Q: The target is a CPXCG motif-containing cysteine-rich protein from Bacillota.

Target sequence: MERTIGQNVKVSKDSTGAFISVDWVCPVCGEYNSGFYFTSNIDEVTTHFEVDHECDHCQEMVTIECSDPDVLF

Starting minibinder: PSKEEVKEILRERFREAVKEVGEGKSNASEDEIIEAAMAEVEKIAGGDEEMYVTIAKILLNNEEMLKEFVKKVIKKLS

This is the structural model for those sequences.
């Protein structure tokens, strides 16, 4: 699975889940993705975490590395 | 609250956010942007009603994230 570094990482979470905003360039097709993703695994959403998601353009599954998120309120 | 109850609350908050953020920056109408935002939440929830309610509650309780969500929806429509 290809990997890329996410940019502009923002998170908002409570006891039930985490909502993640991340921008990323697909390492397979080179297209820009403006992603919004959700997980119920809130303990995984820390200062360093990964999101696996398909590219909106080529549908390849990509691991998106997310670091130092801006925590939104 | 049920999915249907939170949907209507979320729709009205999206309407407010679209007026603040993006109507002057896109050719899409206010209603088109709102429905696209609603559809995006449905997509993220993947047909799971409980997940929909959870996502909606986070958006409703975090104005900064809700506006960011609307900005990204507008960008996709541009």
């Amino acid at each position: 699975m290809e990997r890329t570094i996410g940019q502009n990482v923002k998170v908002s979470k409570d006891s039930t889940g985490a909502f993640i905003s991340v921008d990323w360039v697909c390492p397979v097709c080179g297209e820009y993705n403006s992603g919004f993703y959700f997980t119920s695994n809130i303990d995984e959403v820390t200062t360093h975490f990964e999101v696996d998601h398909e590219c909106d353009h080529c549908q390849e599954m990509v691991t998106i590395e997310c670091s130092d998120p801006d925590v939104l309120f | 609250p049920s999915k249907e109850e939170v949907k209507e609350i979320l729709r009205e908050r999206f309407r407010e956010a679209v007026k603040e953020v993006g109507e002057g920056k896109s050719n899409a109408s206010e209603d088109e942007i709102i429905e696209a935002a609603m559809a995006e939440v449905e997509k993220i929830a993947g047909g799971d009603e409980e997940m929909y309610v959870t996502i909606a509650k986070i958006l409703l309780n975090n104005e900064e994230m809700l506006k960011e969500f609307v900005k990204k929806v507008i960008k996709k429509l541009s």

A: All structures and binding outcomes discussed here are computed predictions, not measurements.

Q: In the first step, does changing the binder's methionine 51 to isoleucine and valine 53 to isoleucine sacrifice binding strength?

A: No, predicted strength improves, and this becomes the current lead. In helix 3, Ile51 rests against target Phe38 as methionine did, while position 53 has no lasting target contact either way. Binder Ile58 gains contact with target Ala18 and Phe19, though binder Met65 loses target Phe36. The helix may sit better, but neither edit can be credited alone.

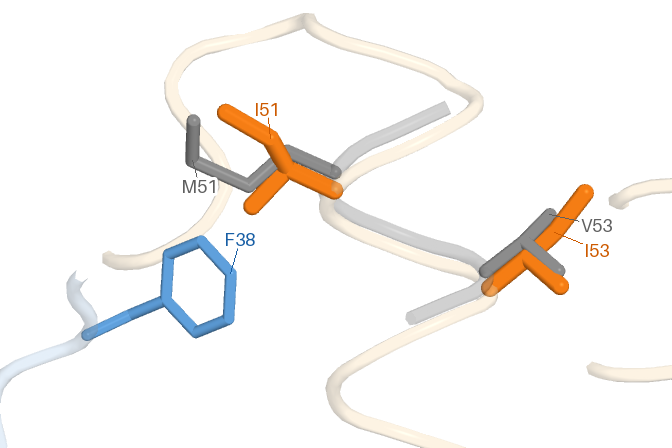
Methionine 51 to isoleucine and valine 53 to isoleucine, with old side chains gray, new ones orange and target Phe38 blue. The close-ups each come from a single predicted structure, whose polar contacts are dashed; a bond that most other predictions lack is treated as absent in the text.

Q: Might the threonine 54 to isoleucine variant be expected to bind more poorly?

A: No; it should bind better, and the edit is kept. Both side chains touch target Thr16 and Phe38 from helix 3. Isoleucine offers more hydrocarbon surface, which plausibly suits the aromatic ring.

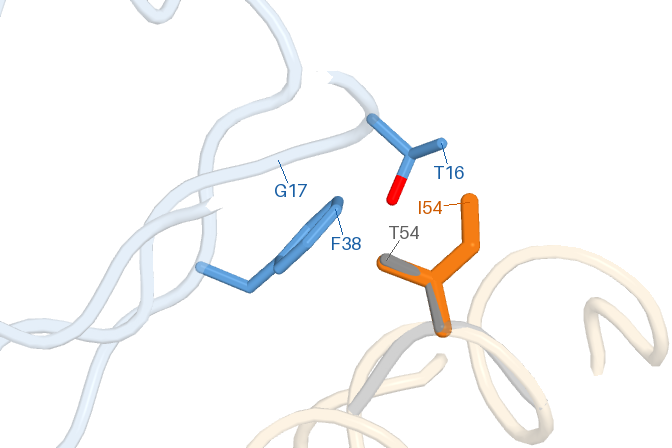
Threonine 54 to isoleucine, with target Thr16, Gly17 and Phe38.

Q: Is the binder worse than the current lead after leucine 59 to isoleucine and methionine 65 to alanine?

A: Yes, it is predicted to bind far worse, so both are dropped. Position 59 still meets target Phe19. In helix 4, Met65 spans target Lys10, Val11, Ser12, Phe19, Phe36 and Leu72, a patch that alanine only grazes. That lost packing is the likely cause, though the edits are not separated.

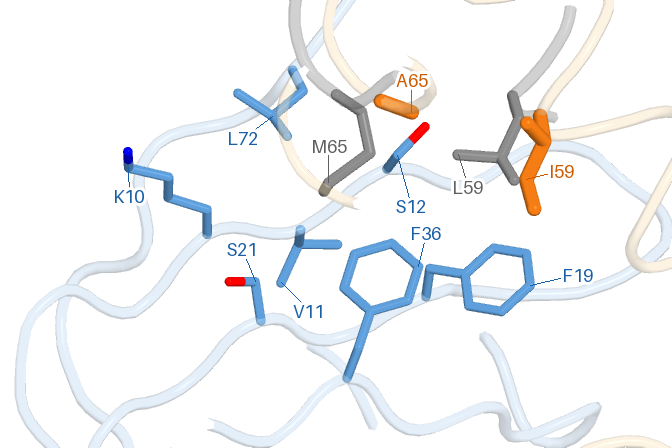
Leucine 59 to isoleucine and methionine 65 to alanine, with target residues including Lys10, Phe19, Phe36 and Leu72.

Q: Quick check on isoleucine 54 to histidine with asparagine 62 to methionine: gain, loss, or wash?

A: A large predicted loss, so the current lead stands. His54 still touches target Thr16 and Phe38, and Met62, in the loop after helix 3, keeps asparagine's neighbours, target Ser12 and Phe73. Binder Ile58 loses target Ser12, but the contacts hardly explain so large a drop.

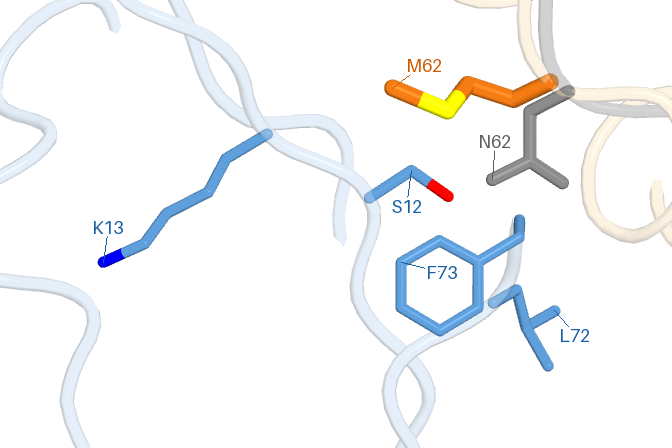
Asparagine 62 to methionine, with target Ser12, Lys13, Leu72 and Phe73.

Q: What is the expected outcome of isoleucine 51 to tyrosine with asparagine 62 to isoleucine?

A: Probably diminished binding, and neither is kept. Tyr51 retains target Phe38 and adds a hydrogen bond to target Ser40, while Ile62 adds contact with target Leu72. However, binder Glu64 loses its hydrogen bonds to the backbone of target Phe73, which may outweigh those additions.

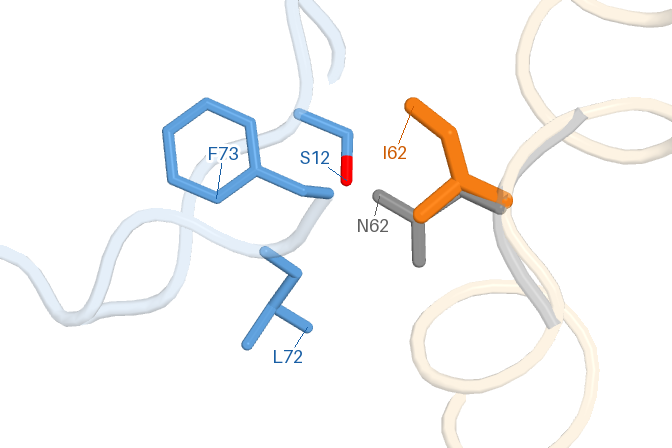
Asparagine 62 to isoleucine, with target Ser12, Leu72 and Phe73.

Q: What's the predicted effect of isoleucine 54 to arginine?

A: Positive, making this the current lead. Arg54 stays against target Thr16 and Phe38 and adds a hydrogen bond to the Thr16 backbone, while binder Ile58 now reaches target Asp14. A long, flexible side chain with a charged tip may suit this spot, since its hydrocarbon stem can still lie along the ring.

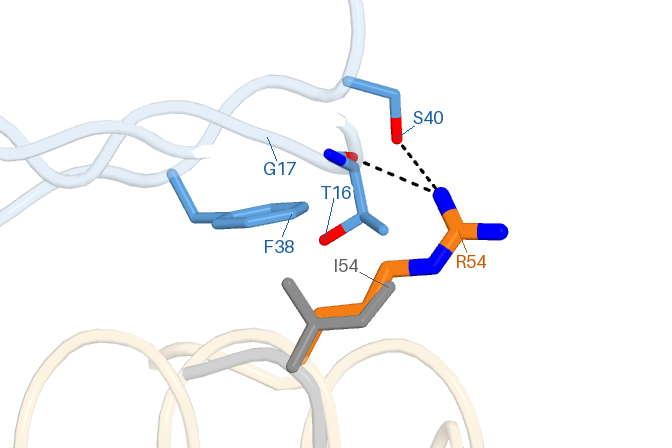
Isoleucine 54 to arginine, with target Thr16, Gly17, Phe38 and Ser40.

Q: Does changing glutamate 68 to glycine and lysine 76 to asparagine sacrifice binding strength?

A: Yes, a great deal of predicted strength goes, and both are discarded. Glycine removes the salt bridge from binder Glu68 to target Lys10, and Asn76 gives up lysine's faint contact with target Ser34 and Asp56. Binder Glu64 also lets go of target Phe73. Losing the charge pair and loosening helix 4 with glycine could both contribute, though the edits' shares are unknown.

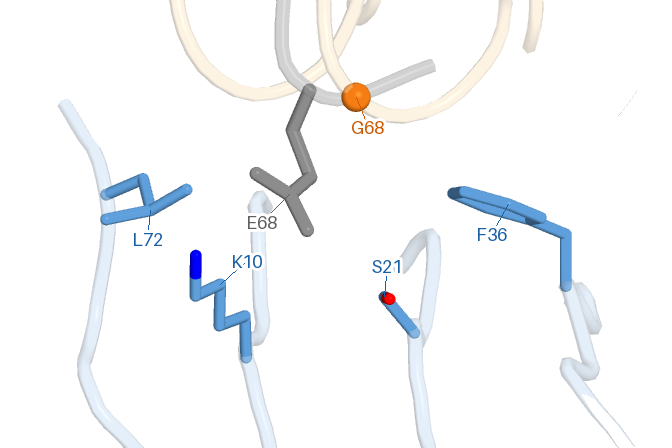
Glutamate 68 to glycine, with target Lys10, Ser21, Phe36 and Leu72.

Q: Might a variant with isoleucine 58 to histidine and methionine 65 to valine bind more poorly?

A: Yes, far poorer binding is expected, and the current lead stays. Ile58 lies against target Ser12, Asp14, Gly17, Ala18 and Phe19. Histidine forms hydrogen bonds to target Ser12, Asp14 and Thr16 but leaves Gly17 and Ala18, while Val65 only skims the surface methionine covered. The new polar contacts apparently cannot replace the lost packing.

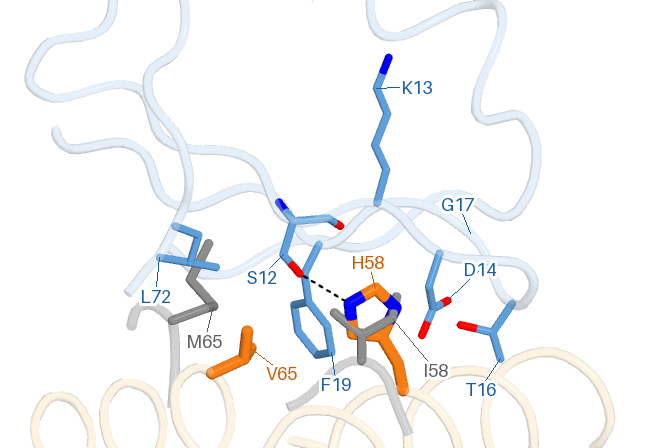
Isoleucine 58 to histidine and methionine 65 to valine, with target residues including Ser12, Asp14, Thr16 and Phe19.

Q: Is the binder worse than the current lead after isoleucine 58 to methionine?

A: Yes, its modelled binding is far worse, so isoleucine stays. Methionine trades target Ser12 for Phe38, and binder Ile44, in helix 2, loses target Phe19 and Phe36. Being hydrophobic seems insufficient here; isoleucine's compact, branched shape probably matters too.

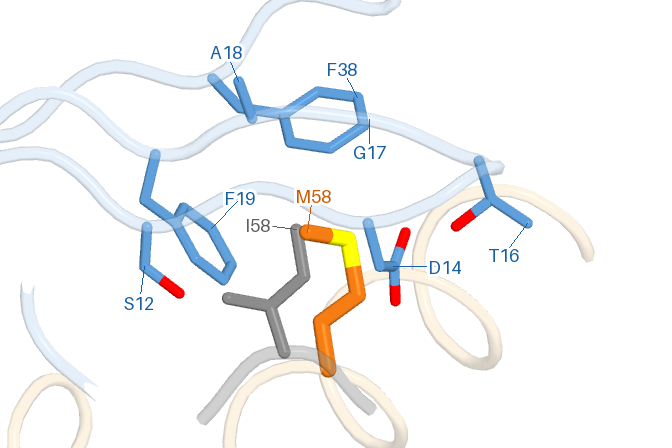
Isoleucine 58 to methionine, with target residues including Ser12, Gly17, Phe19 and Phe38.

Q: Gain, loss, or wash for glutamate 63 to tyrosine with phenylalanine 69 to isoleucine?

A: A predicted wash, and neither is carried forward. Position 63 only brushes target Phe73 either way. Ile69 meets target Phe19 and Phe36 as phenylalanine did, suggesting that this helix 4 position can manage without an aromatic ring.

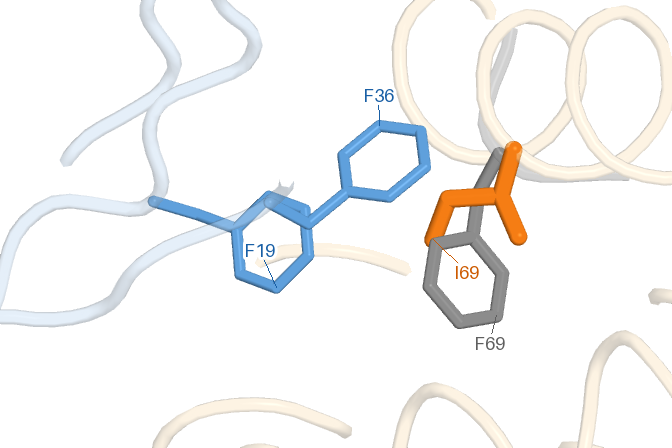
Phenylalanine 69 to isoleucine, with target Phe19 and Phe36.

Q: What binding outcome is expected from isoleucine 55 to phenylalanine?

A: Probably greatly diminished binding, so the edit is dropped. Ile55 sits against target Phe19 and Phe38, whereas phenylalanine meets Phe19 and Phe36, and the binder shifts on the target. Binder Arg54 leaves target Thr16 and Phe38 for Ser12. The ring appears too bulky for the original fit.

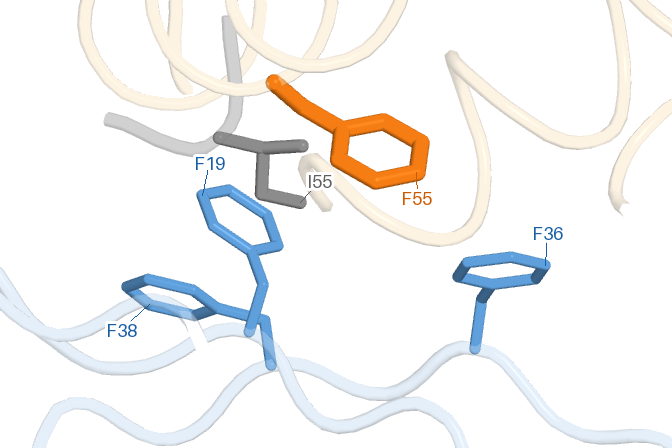
Isoleucine 55 to phenylalanine, with target Phe19, Phe36 and Phe38.

Q: What's the predicted effect of alanine 28 to valine with valine 73 to isoleucine?

A: Neutral, so the current lead is unchanged. Neither position 28, in a loop, nor position 73, in helix 4, keeps up contact with the target before or after, which probably explains why the extra bulk matters little.

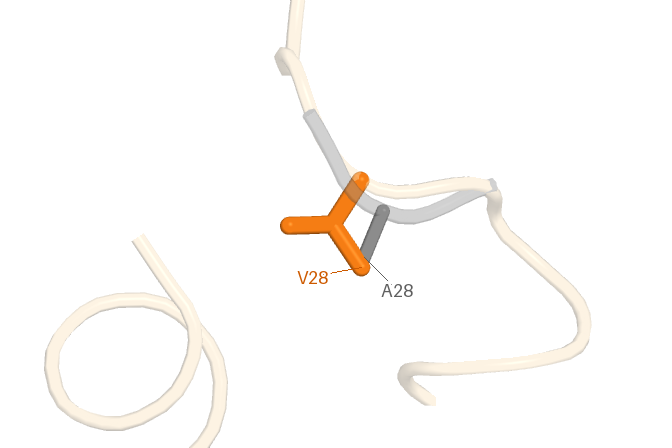
Alanine 28 to valine, with no target residue near enough to draw.

Q: Does changing arginine 54 to lysine sacrifice binding strength?

A: No, predicted strength is preserved, though the current lead keeps arginine. Lysine retains contact with target Thr16 and Phe38 but lacks the hydrogen bond to the Thr16 backbone. That bond therefore looks dispensable, and the length or positive charge the two share may matter more.

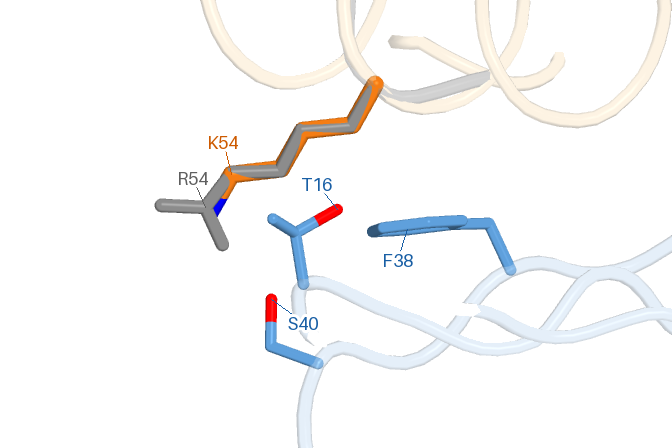
Arginine 54 to lysine, with target Thr16, Phe38 and Ser40.

Q: Might the isoleucine 58 to arginine variant bind more poorly?

A: Yes, much poorer binding is expected, and it is set aside. Arginine gains a salt bridge to target Asp14 and hydrogen bonds to target Ser12 and Gly17, but gives up isoleucine's close fit against Ser12, Gly17 and Ala18. Binder Ile44 loses target Phe19 and Phe36, and binder Arg54 loses target Phe38. Making room for arginine seems to disrupt the surrounding packing.

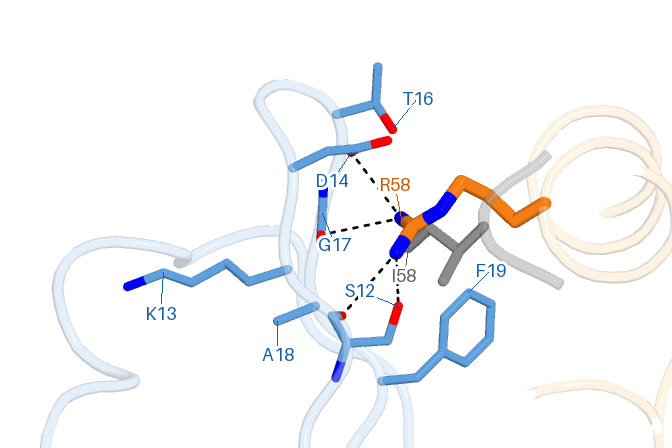
Isoleucine 58 to arginine, with target residues including Ser12, Asp14, Gly17 and Phe19.

Q: Is the binder worse than the current lead after leucine 59 to tryptophan?

A: Yes, it is predicted to bind far worse, so leucine stays. Tryptophan keeps target Phe19 and also reaches Phe36, but binder Ile44 loses both, and binder Arg54 loses its hydrogen bond to target Thr16. The large ring may gain its contact by crowding out a neighbour.

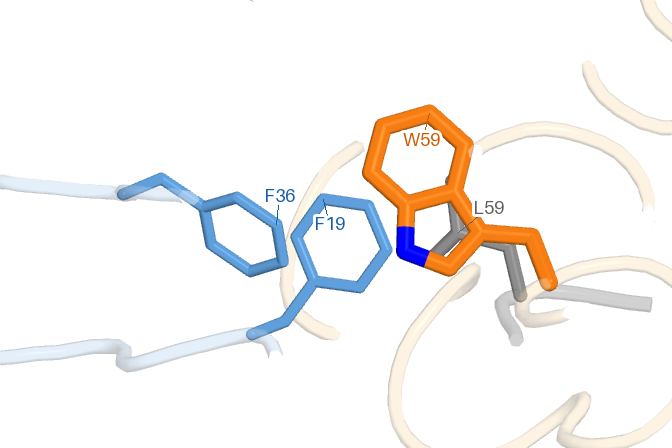
Leucine 59 to tryptophan, with target Phe19 and Phe36.

Q: Quick check on glutamate 64 to phenylalanine: gain, loss, or wash?

A: A wash in the predictions, and it is not kept. Near the start of helix 4, Phe64 loses glutamate's contact with target Leu72 and its side-chain hydrogen bond to target Phe73. It still touches Phe73 and keeps the bond between their backbones, and binder Glu63 adds a similar one. Such bonds need no particular side chain, which may explain the tolerance.

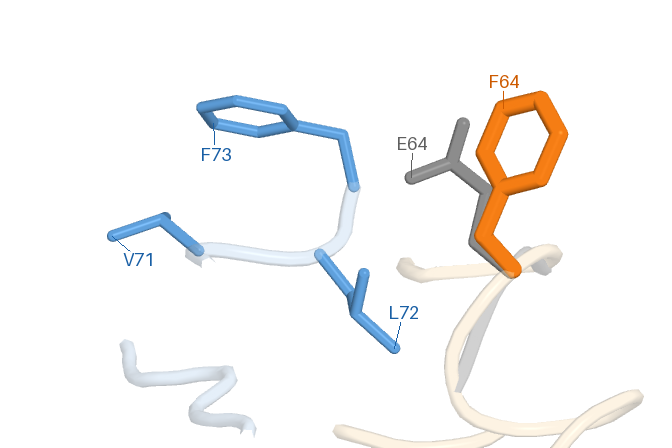
Glutamate 64 to phenylalanine, with target Val71, Leu72 and Phe73.

Q: Which design ranks best overall?

A: The one from step six, which differs from the start by methionine 51 to isoleucine, valine 53 to isoleucine and threonine 54 to arginine. It is predicted to bind far better than the start, with a confidently modelled interface.

Final sequence: PSKEEVKEILRERFREAVKEVGEGKSNASEDEIIEAAMAEVEKIAGGDEEIYIRIAKILLNNEEMLKEFVKKVIKKLS

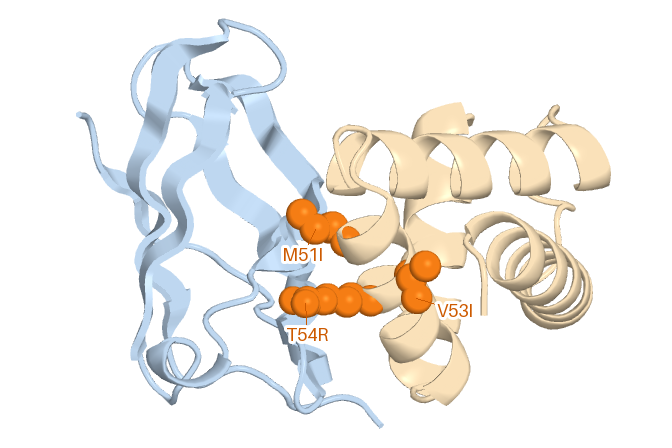
The whole final complex, with the target pale blue, the binder pale orange and side chains that differ from the start as orange spheres.

Q: What does this target want from a binder?

A: The predictions favor closely fitted hydrophobic side chains over the target's strand residues Phe19, Phe36 and Phe38, supplied by binder Ile44, Ile51, Ile55, Ile58, Leu59, Met65 and Phe69. Single edits support isoleucine at 55 and 58 and leucine at 59. The case for a long side chain at 65 rests on paired edits, as does the tolerance for isoleucine at 69.

Around that patch, they favor arginine or lysine at binder position 54. Binder Glu68 and Lys72 form salt bridges with target Lys10 and Asp23, respectively, though no step isolates either. Binder Asn62 looks worth keeping, again on paired evidence, while positions 63 and 64 appear more forgiving.

The predictions disfavor large rings at binder positions 55 and 59, methionine or arginine at 58, and probably short side chains at 65 or glycine at 68. Above all, they favor preserving the packing on the target's phenylalanines over adding hydrogen bonds or salt bridges that disturb it.